# Fitting a helical minibinder to an ASCH domain

The site on this ASCH domain-containing protein from Xanthomonadaceae poses a problem of mixed chemistry. Nonpolar side chains lie among charged groups and exposed backbone, so a binder must cover greasy surface without leaving buried polar atoms unpaired. All structures and binding outcomes here are computer predictions, not measurements.

Target sequence: MLDPVLRTCGDETGRRRRDNEPPLSPEPTMDQSPAPLLTFVNPQFHAGRNLSVRRGSRWHGVAQARLQLPPGVPEITVPLTTQLRHFNTLTAADLADEHDPSCRTPEGLLAVLQQIYPGFQADETVTLVHFQMD

Starting binder, 86 residues: SLYRDLRRQLEPAFRYATNSRRAVEAASDMIADFADQARRRGERREAERGIIDLYNELKRRGLISRLEQVFIDRLIEDAREQYLRQ

Co-folded model of the target and the binder:
Amino acid sequence: MLDPVLRTCGDETGRRRRDNEPPLSPEPTMDQSPAPLLTFVNPQFHAGRNLSVRRGSRWHGVAQARLQLPPGVPEITVPLTTQLRHFNTLTAADLADEHDPSCRTPEGLLAVLQQIYPGFQADETVTLVHFQMD
Amino acid sequence: SLYRDLRRQLEPAFRYATNSRRAVEAASDMIADFADQARRRGERREAERGIIDLYNELKRRGLISRLEQVFIDRLIEDAREQYLRQ
Repeated sequence: MLDPVLRTCGDETGRRRRDNEPPLSPEPTMDQSPAPLLTFVNPQFHAGRNLSVRRGSRWHGVAQARLQLPPGVPEITVPLTTQLRHFNTLTAADLADEHDPSCRTPEGLLAVLQQIYPGFQADETVTLVHFQMD
Repeated sequence: SLYRDLRRQLEPAFRYATNSRRAVEAASDMIADFADQARRRGERREAERGIIDLYNELKRRGLISRLEQVFIDRLIEDAREQYLRQ
């Protein structure tokens, strides 16, 4: 699944992004959309680093999320760091910060994913979504 | 179709899950992704109607608990605002 083309998709000519005339960047079109909503029904967050593993690549490259939390708890916005992985490359060390204690081992995480996604395969892509609390 | 794909994913999550917390978390990703795809395809009205109809059907069948409904109501409202209103 690791695609060298995606990883090395051409040298970025960042020069065009920043060193030209100031008026073009940033262009305020549809980029003023609120951050996506990331839902946690009963999280067990801990101070510092937290992790949520999500199926697929939807969350990859998302810079921040609005956390949907239990009733009565206000939504908050947190920065995200994301990483694509094949599920079968994950170790317990990779999962140590998972907000769900049952998902802090590959076996536990697989069981959870297979319950909610019938047909989930261990060679699928997942996104490790990292964020800080407190 | 996008609607049929959403039903195929969403109904099993609530029908077979023994832990409602994870069903809702997966549903949030499914609904948002579905709504965003519908926006890109110019199918906003169909998607909005489909999401609401499917959600109401699952509620009527007793597949969605009251706690789950609180979360999903917010998720649908957010998806409507972010992807489907125009």

The binder initially meets the target mainly through helices 2 and 4. Each mutant is made from, and compared with, the working design, meaning the best sequence so far. Target residues are labelled as such; all others belong to the binder.

## 1. D33G/D78N

D33 in helix 2 grazes target R58, while D78 in helix 4 touches target L37 and forms a salt bridge with target R66. Predicted affinity is essentially unchanged, and the starting sequence stays. In a shifted pose, N78 hydrogen-bonds to the same arginine, which may compensate for the lost charge pair.

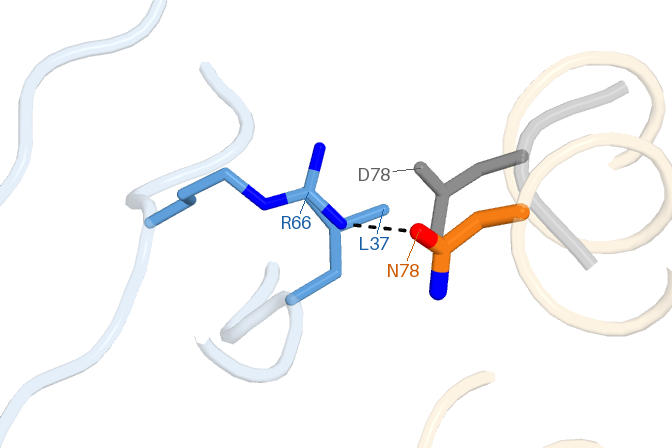
D78N beside target L37 and R66, with the old side chain gray, the new one orange and target residues blue. Only one of the repeated predictions is pictured each time, with dashes for its possible hydrogen bonds; some don't hold up in repeat predictions, and the text doesn't count them.

## 2. A13M/R21A

A13 in helix 1 scarcely reaches target I116; R21 in helix 2 lies against target V41 and N42, bonding to the latter's backbone. Predicted affinity rises, making this the working design. M13 covers target I116 and Y117, A21 retains target V41, and S28 gains a hydrogen bond to target T39. Added nonpolar burial is a plausible cause, though neither substitution is tested alone.

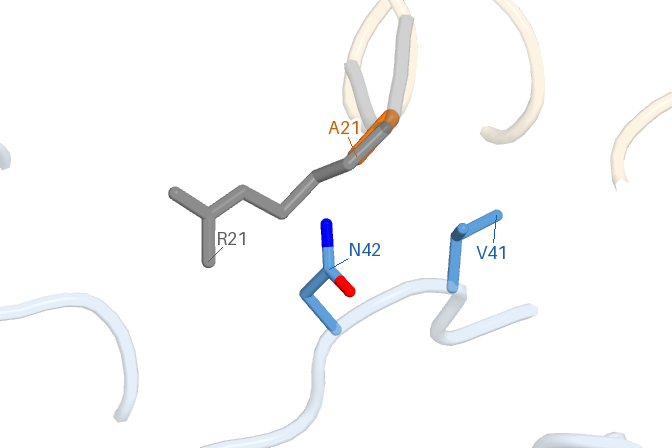
R21A with target V41 and N42.

## 3. A21R/R22E

In helix 2, A21 touches target V41, and R22 rests on target V112 and I116. Predicted affinity falls sharply, and the mutant is dropped. The binder shifts, bringing both new residues against target I116 while M13 loses that contact. Reversing the charge at position 22 may be unfavorable near target D100, its salt-bridge partner in the starting complex.

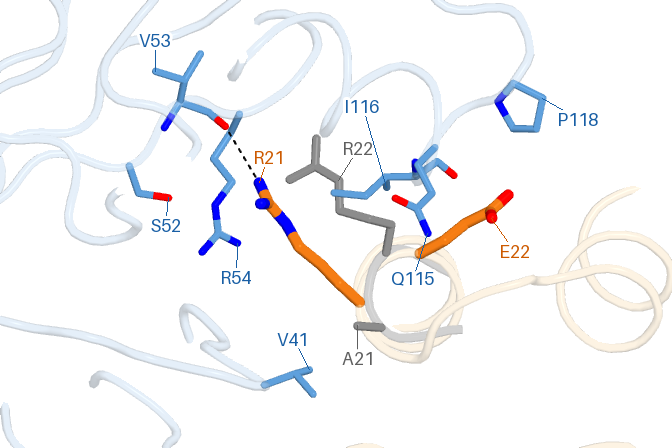
A21R/R22E near target V41 and I116, with the old binder laid onto the new pose.

## 4. T18L

T18, in the loop before helix 2, brushes target Q115. The substitution is predicted to impair binding severely and is rejected. L18 finds no stable partner. The contacts do not explain so large an effect, although the loop may need a small polar residue.

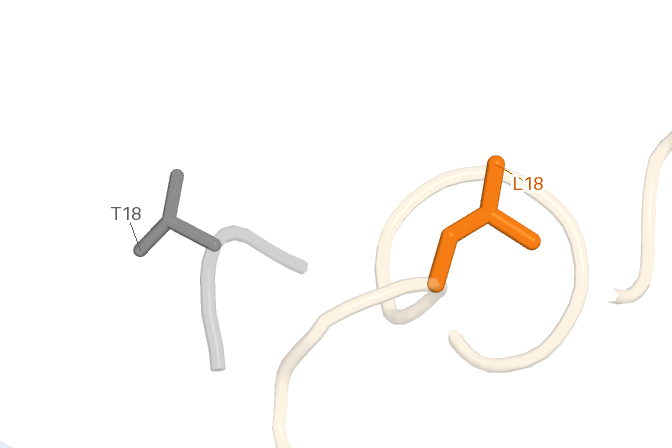
T18L, with the old binder superimposed on the new pose.

## 5. M13W/R22S

M13 lies on target I116 and Y117, and R22 on target V112 and I116. Predicted affinity decreases greatly, so the working design stands. The mutant cannot be placed reliably. Tryptophan may crowd this patch, or serine may leave too much of it uncovered.

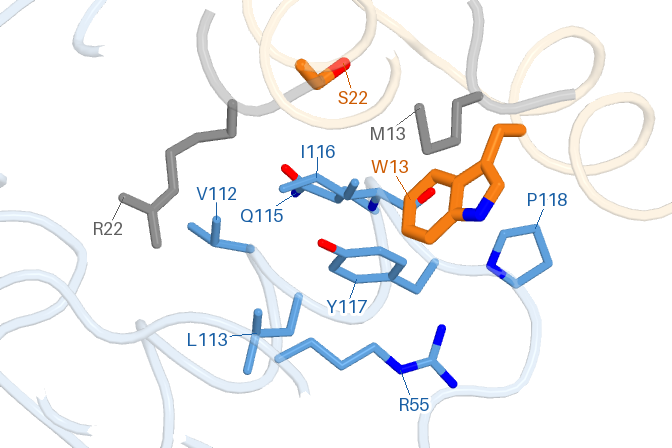
M13W/R22S laid onto the earlier pose, near target V112, I116 and Y117.

## 6. R74V

R74 in helix 4 touches target L37 and Q68 and pairs with target E75, despite the nearby positive charge of target R66. Predicted affinity falls steeply, and arginine stays. The pose changes, leaving V74 without lasting contact. Valine probably lacks both the reach and the charge this position needs.

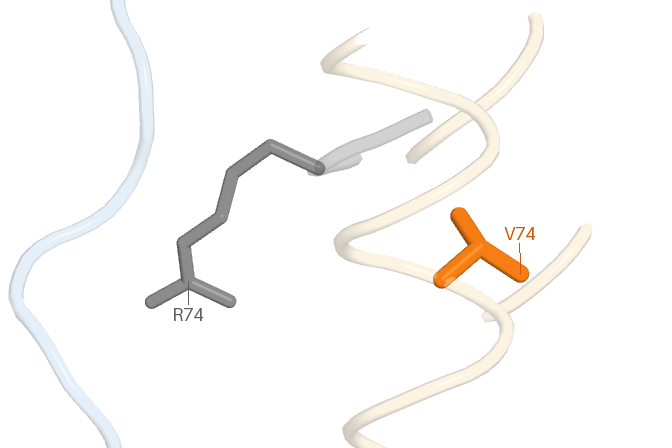
R74V, with the old binder overlaid on the new pose.

## 7. N19S/D29R

Loop residue N19 skims target V112 and Q115. D29 in helix 2 pairs with target R54, hydrogen-bonds to target W59 and touches target R58. A large decrease in predicted affinity rules this mutant out. No dependable pose emerges. Repulsion between R29 and the target arginines is a likely cause, though N19S may contribute.

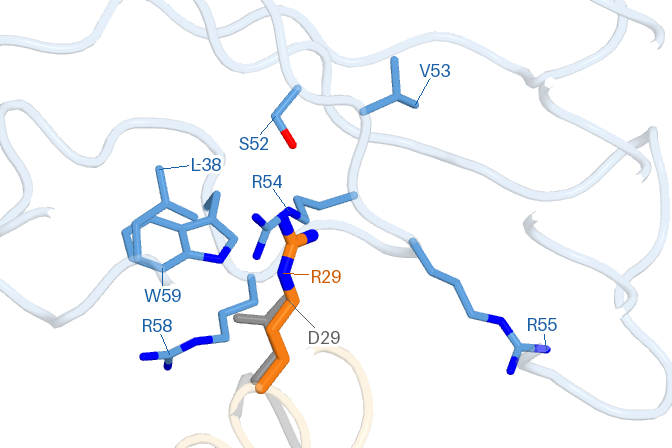
D29R laid onto the earlier pose, near target R54, R58 and W59.

## 8. V24I/L75Y

V24 in helix 2 contacts target V41; L75 in helix 4 contacts target L37 and Q68. The pair is predicted to impair binding strongly and is discarded. I24 keeps its partner, but the binder shifts and Y75 loses target Q68. One or both larger side chains may fit poorly.

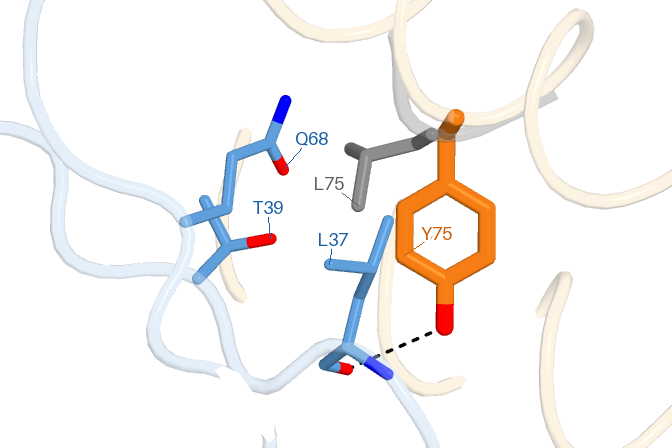
L75Y near target L37, T39 and Q68, with the old binder laid onto the new pose.

## 9. L75I

L75, resting against target L37 and Q68, now changes alone. Predicted affinity increases greatly, and the mutant becomes the working design. I75 only grazes target L37, T39 and Q68, while D33 gains a salt bridge to target R58. Isoleucine branches closer to the backbone than leucine and may let the helices settle better; its own contacts do not explain the gain.

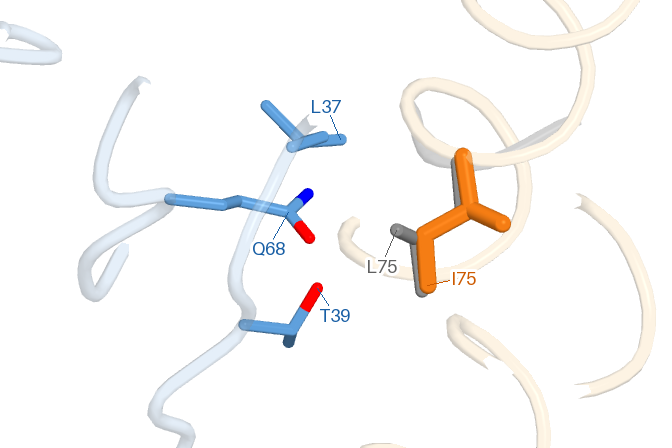
L75I with target L37, T39 and Q68.

## 10. E25D

E25 in helix 2 lies along target T39, F40 and V41, hydrogen-bonding to the valine's backbone. Predicted affinity holds about level, and E25 is retained. In a shifted pose, D25 keeps that bond and its contact with target F40, which may suffice. The D33 salt bridge disappears, suggesting that it is dispensable.

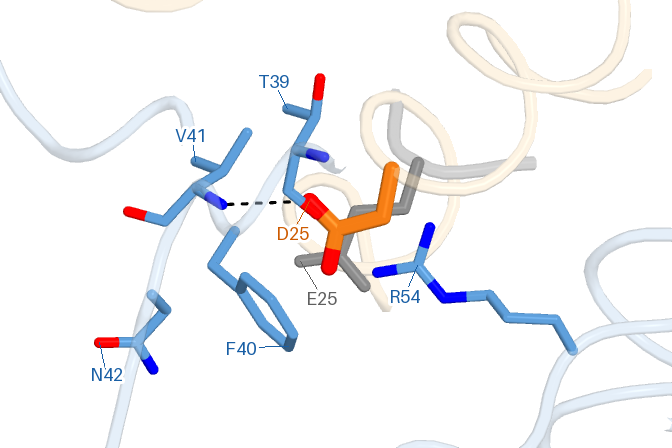
E25D with target T39, F40 and V41.

## 11. E11L/S20R

Neither E11 in helix 1 nor S20 in helix 2 consistently touches the target. Together the substitutions are predicted to improve binding, and both enter the working design. The new residues also lack partners, but Y16 and T18 gain backbone hydrogen bonds to target Q115 as N19 releases it. The benefit appears indirect, perhaps arising from loop geometry or overall charge.

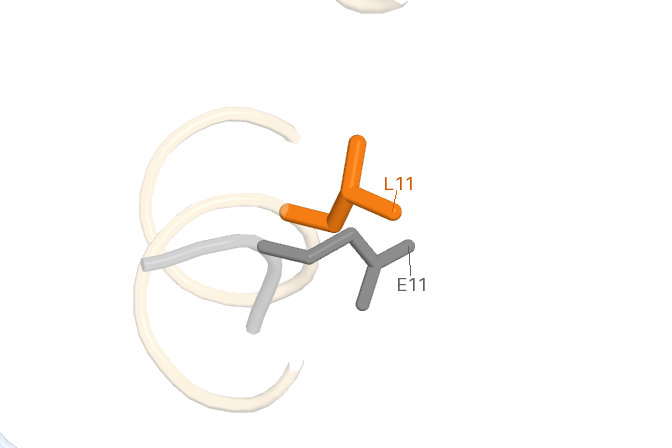
E11L, with no target residue near enough to draw.

## 12. V24Y/Q82I

V24 sits against target V41, while Q82 in helix 4 hydrogen-bonds to the backbone of target P34 and A35. Predicted affinity falls markedly; neither substitution is kept. Y24 makes only glancing contact, and I82 touches target P34 and P36, but its side chain cannot form hydrogen bonds. Poor aromatic fit, lost polar pairing or both could be responsible.

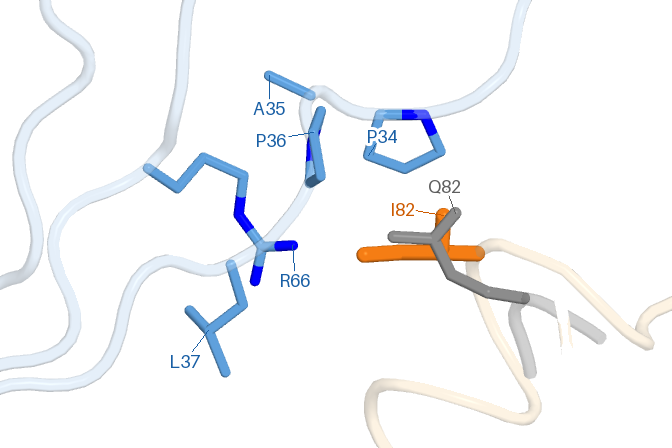
Q82I with target P34, A35 and P36.

## 13. R74Y/Y83E

In helix 4, R74 pairs with target E75 and touches target Q68, while Y83 hydrogen-bonds to target R58. Predicted affinity decreases sharply, leaving the working design in place. The binder moves, and neither new residue holds a contact. As with R74V, losing the salt bridge may matter, though Y83E could share the cost.

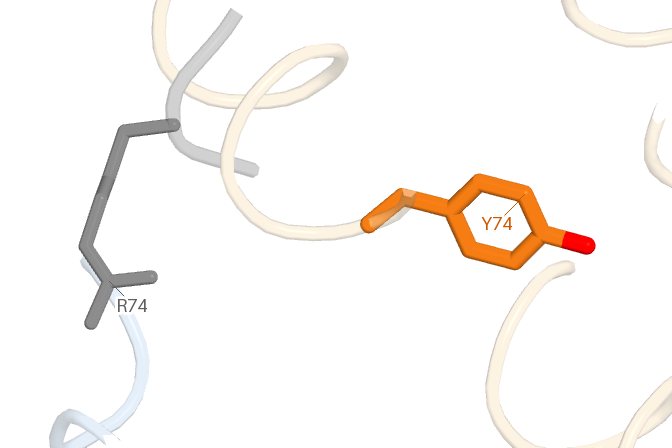
R74Y, with the old binder laid onto the new pose.

## 14. F71Y

F71 in helix 4 nestles among target T39, V41 and Q68 through P71. Predicted affinity scarcely moves, so phenylalanine stays. Y71 preserves much of the packing and adds a hydrogen bond to the backbone of target V41. That bond may merely repay the cost of stripping water from the hydroxyl.

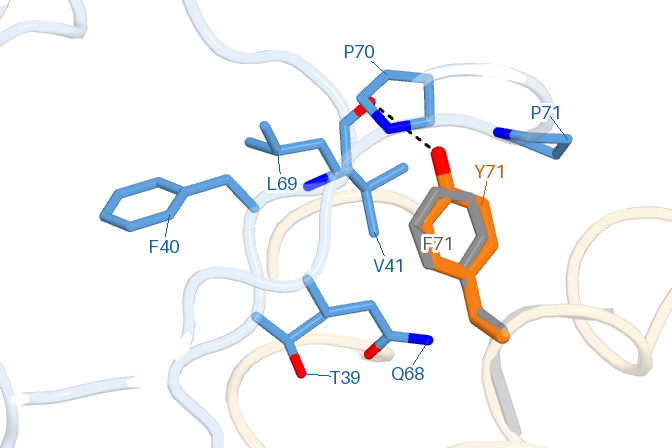
F71Y with target V41, Q68, P70 and P71.

## 15. F71S/Y83D

F71 occupies the same niche and makes a backbone hydrogen bond to target Q68; Y83 bonds to target R58. This mutant is predicted to impair binding greatly and is set aside. S71 keeps only the backbone bond, and D83 has no steady partner. Losing the ring's broad packing at position 71 is probably costly, although that effect is not isolated.

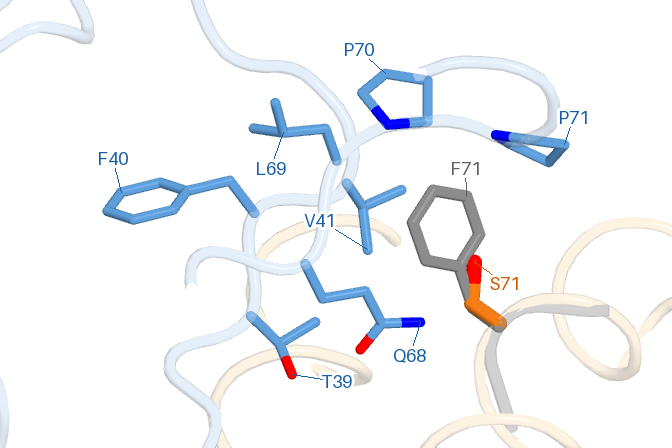
F71S with target T39, V41 and Q68 through P71.

## 16. D29Y/I75H

D29 bonds to target R54 and W59, while I75 lightly contacts target L37, T39 and Q68. Predicted affinity falls far below that of the working design, which stands. The mutant's placement is uncertain. Tyrosine removes a complementary charge and histidine puts a polar ring at an aliphatic position; either could disrupt the fit.

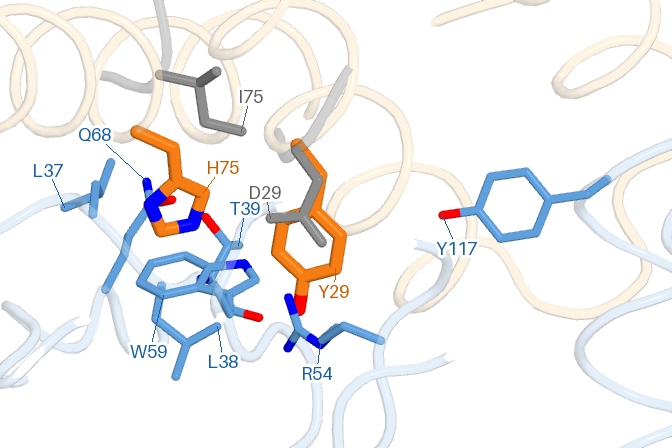
D29Y/I75H laid onto the earlier pose, near target L37, R54, W59 and Q68.

## 17. M13F/S28F

M13 touches target I116, and S28 in helix 2 hydrogen-bonds to target T39. Predicted affinity decreases steeply, and the mutant is rejected. F13 still reaches target I116, but F28 trades the hydrogen bond for contact with target W59, and D29 loses its salt bridge. Bulk at position 28 may disturb this polar network, though M13F could also contribute.

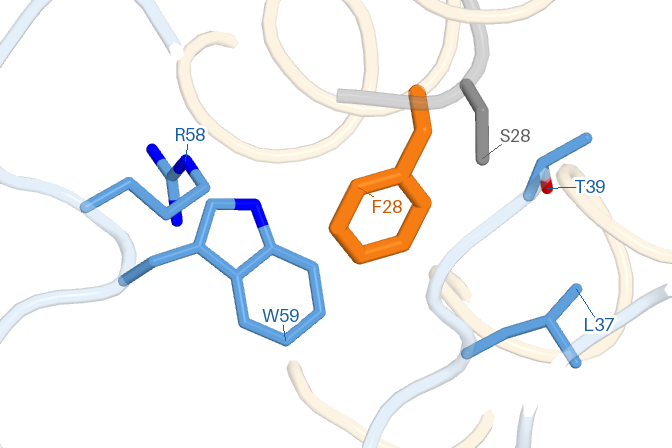
S28F with target T39, R58 and W59.

## What this target wants from a binder

The best design is mutant 11, which carries E11L/A13M/S20R/R21A/L75I and has far higher predicted affinity than the start. Its interface is modelled with confidence.

Final sequence: SLYRDLRRQLLPMFRYATNRARAVEAASDMIADFADQARRRGERREAERGIIDLYNELKRRGLISRLEQVFIDRIIEDAREQYLRQ

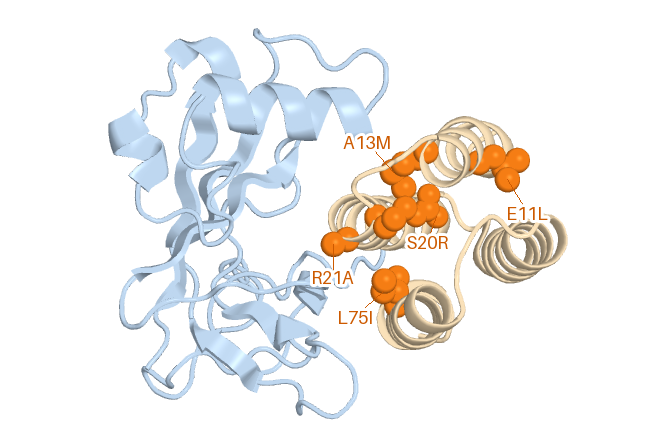
The final complex, with the target pale blue, the binder pale orange and side chains that differ from the start as orange spheres.

The predictions favor nonpolar side chains of closely matched shape. Position 71 suits phenylalanine or tyrosine beside target V41, P70 and P71. Position 75 prefers isoleucine to leucine, the only gain traced to a single substitution. Methionine at 13 covers target I116, while compact A21 and V24 meet target V41.

Around this packing, the predictions favor complementary polar groups: arginine at 22 for target D100, aspartate at 29 for target R54 and W59, and arginine at 74 for target E75. Either acidic residue serves at 25. S28, Q82 and Y83 supply hydrogen bonds, and the L11/R20 pair appears to help indirectly.

They disfavor leucine at 18 and valine at 74. Paired substitutions, whose individual effects are less certain, also argue against aromatic bulk at 13, 24, 28 or 75, removing the ring at 71, and giving up the charges at 22 and 29.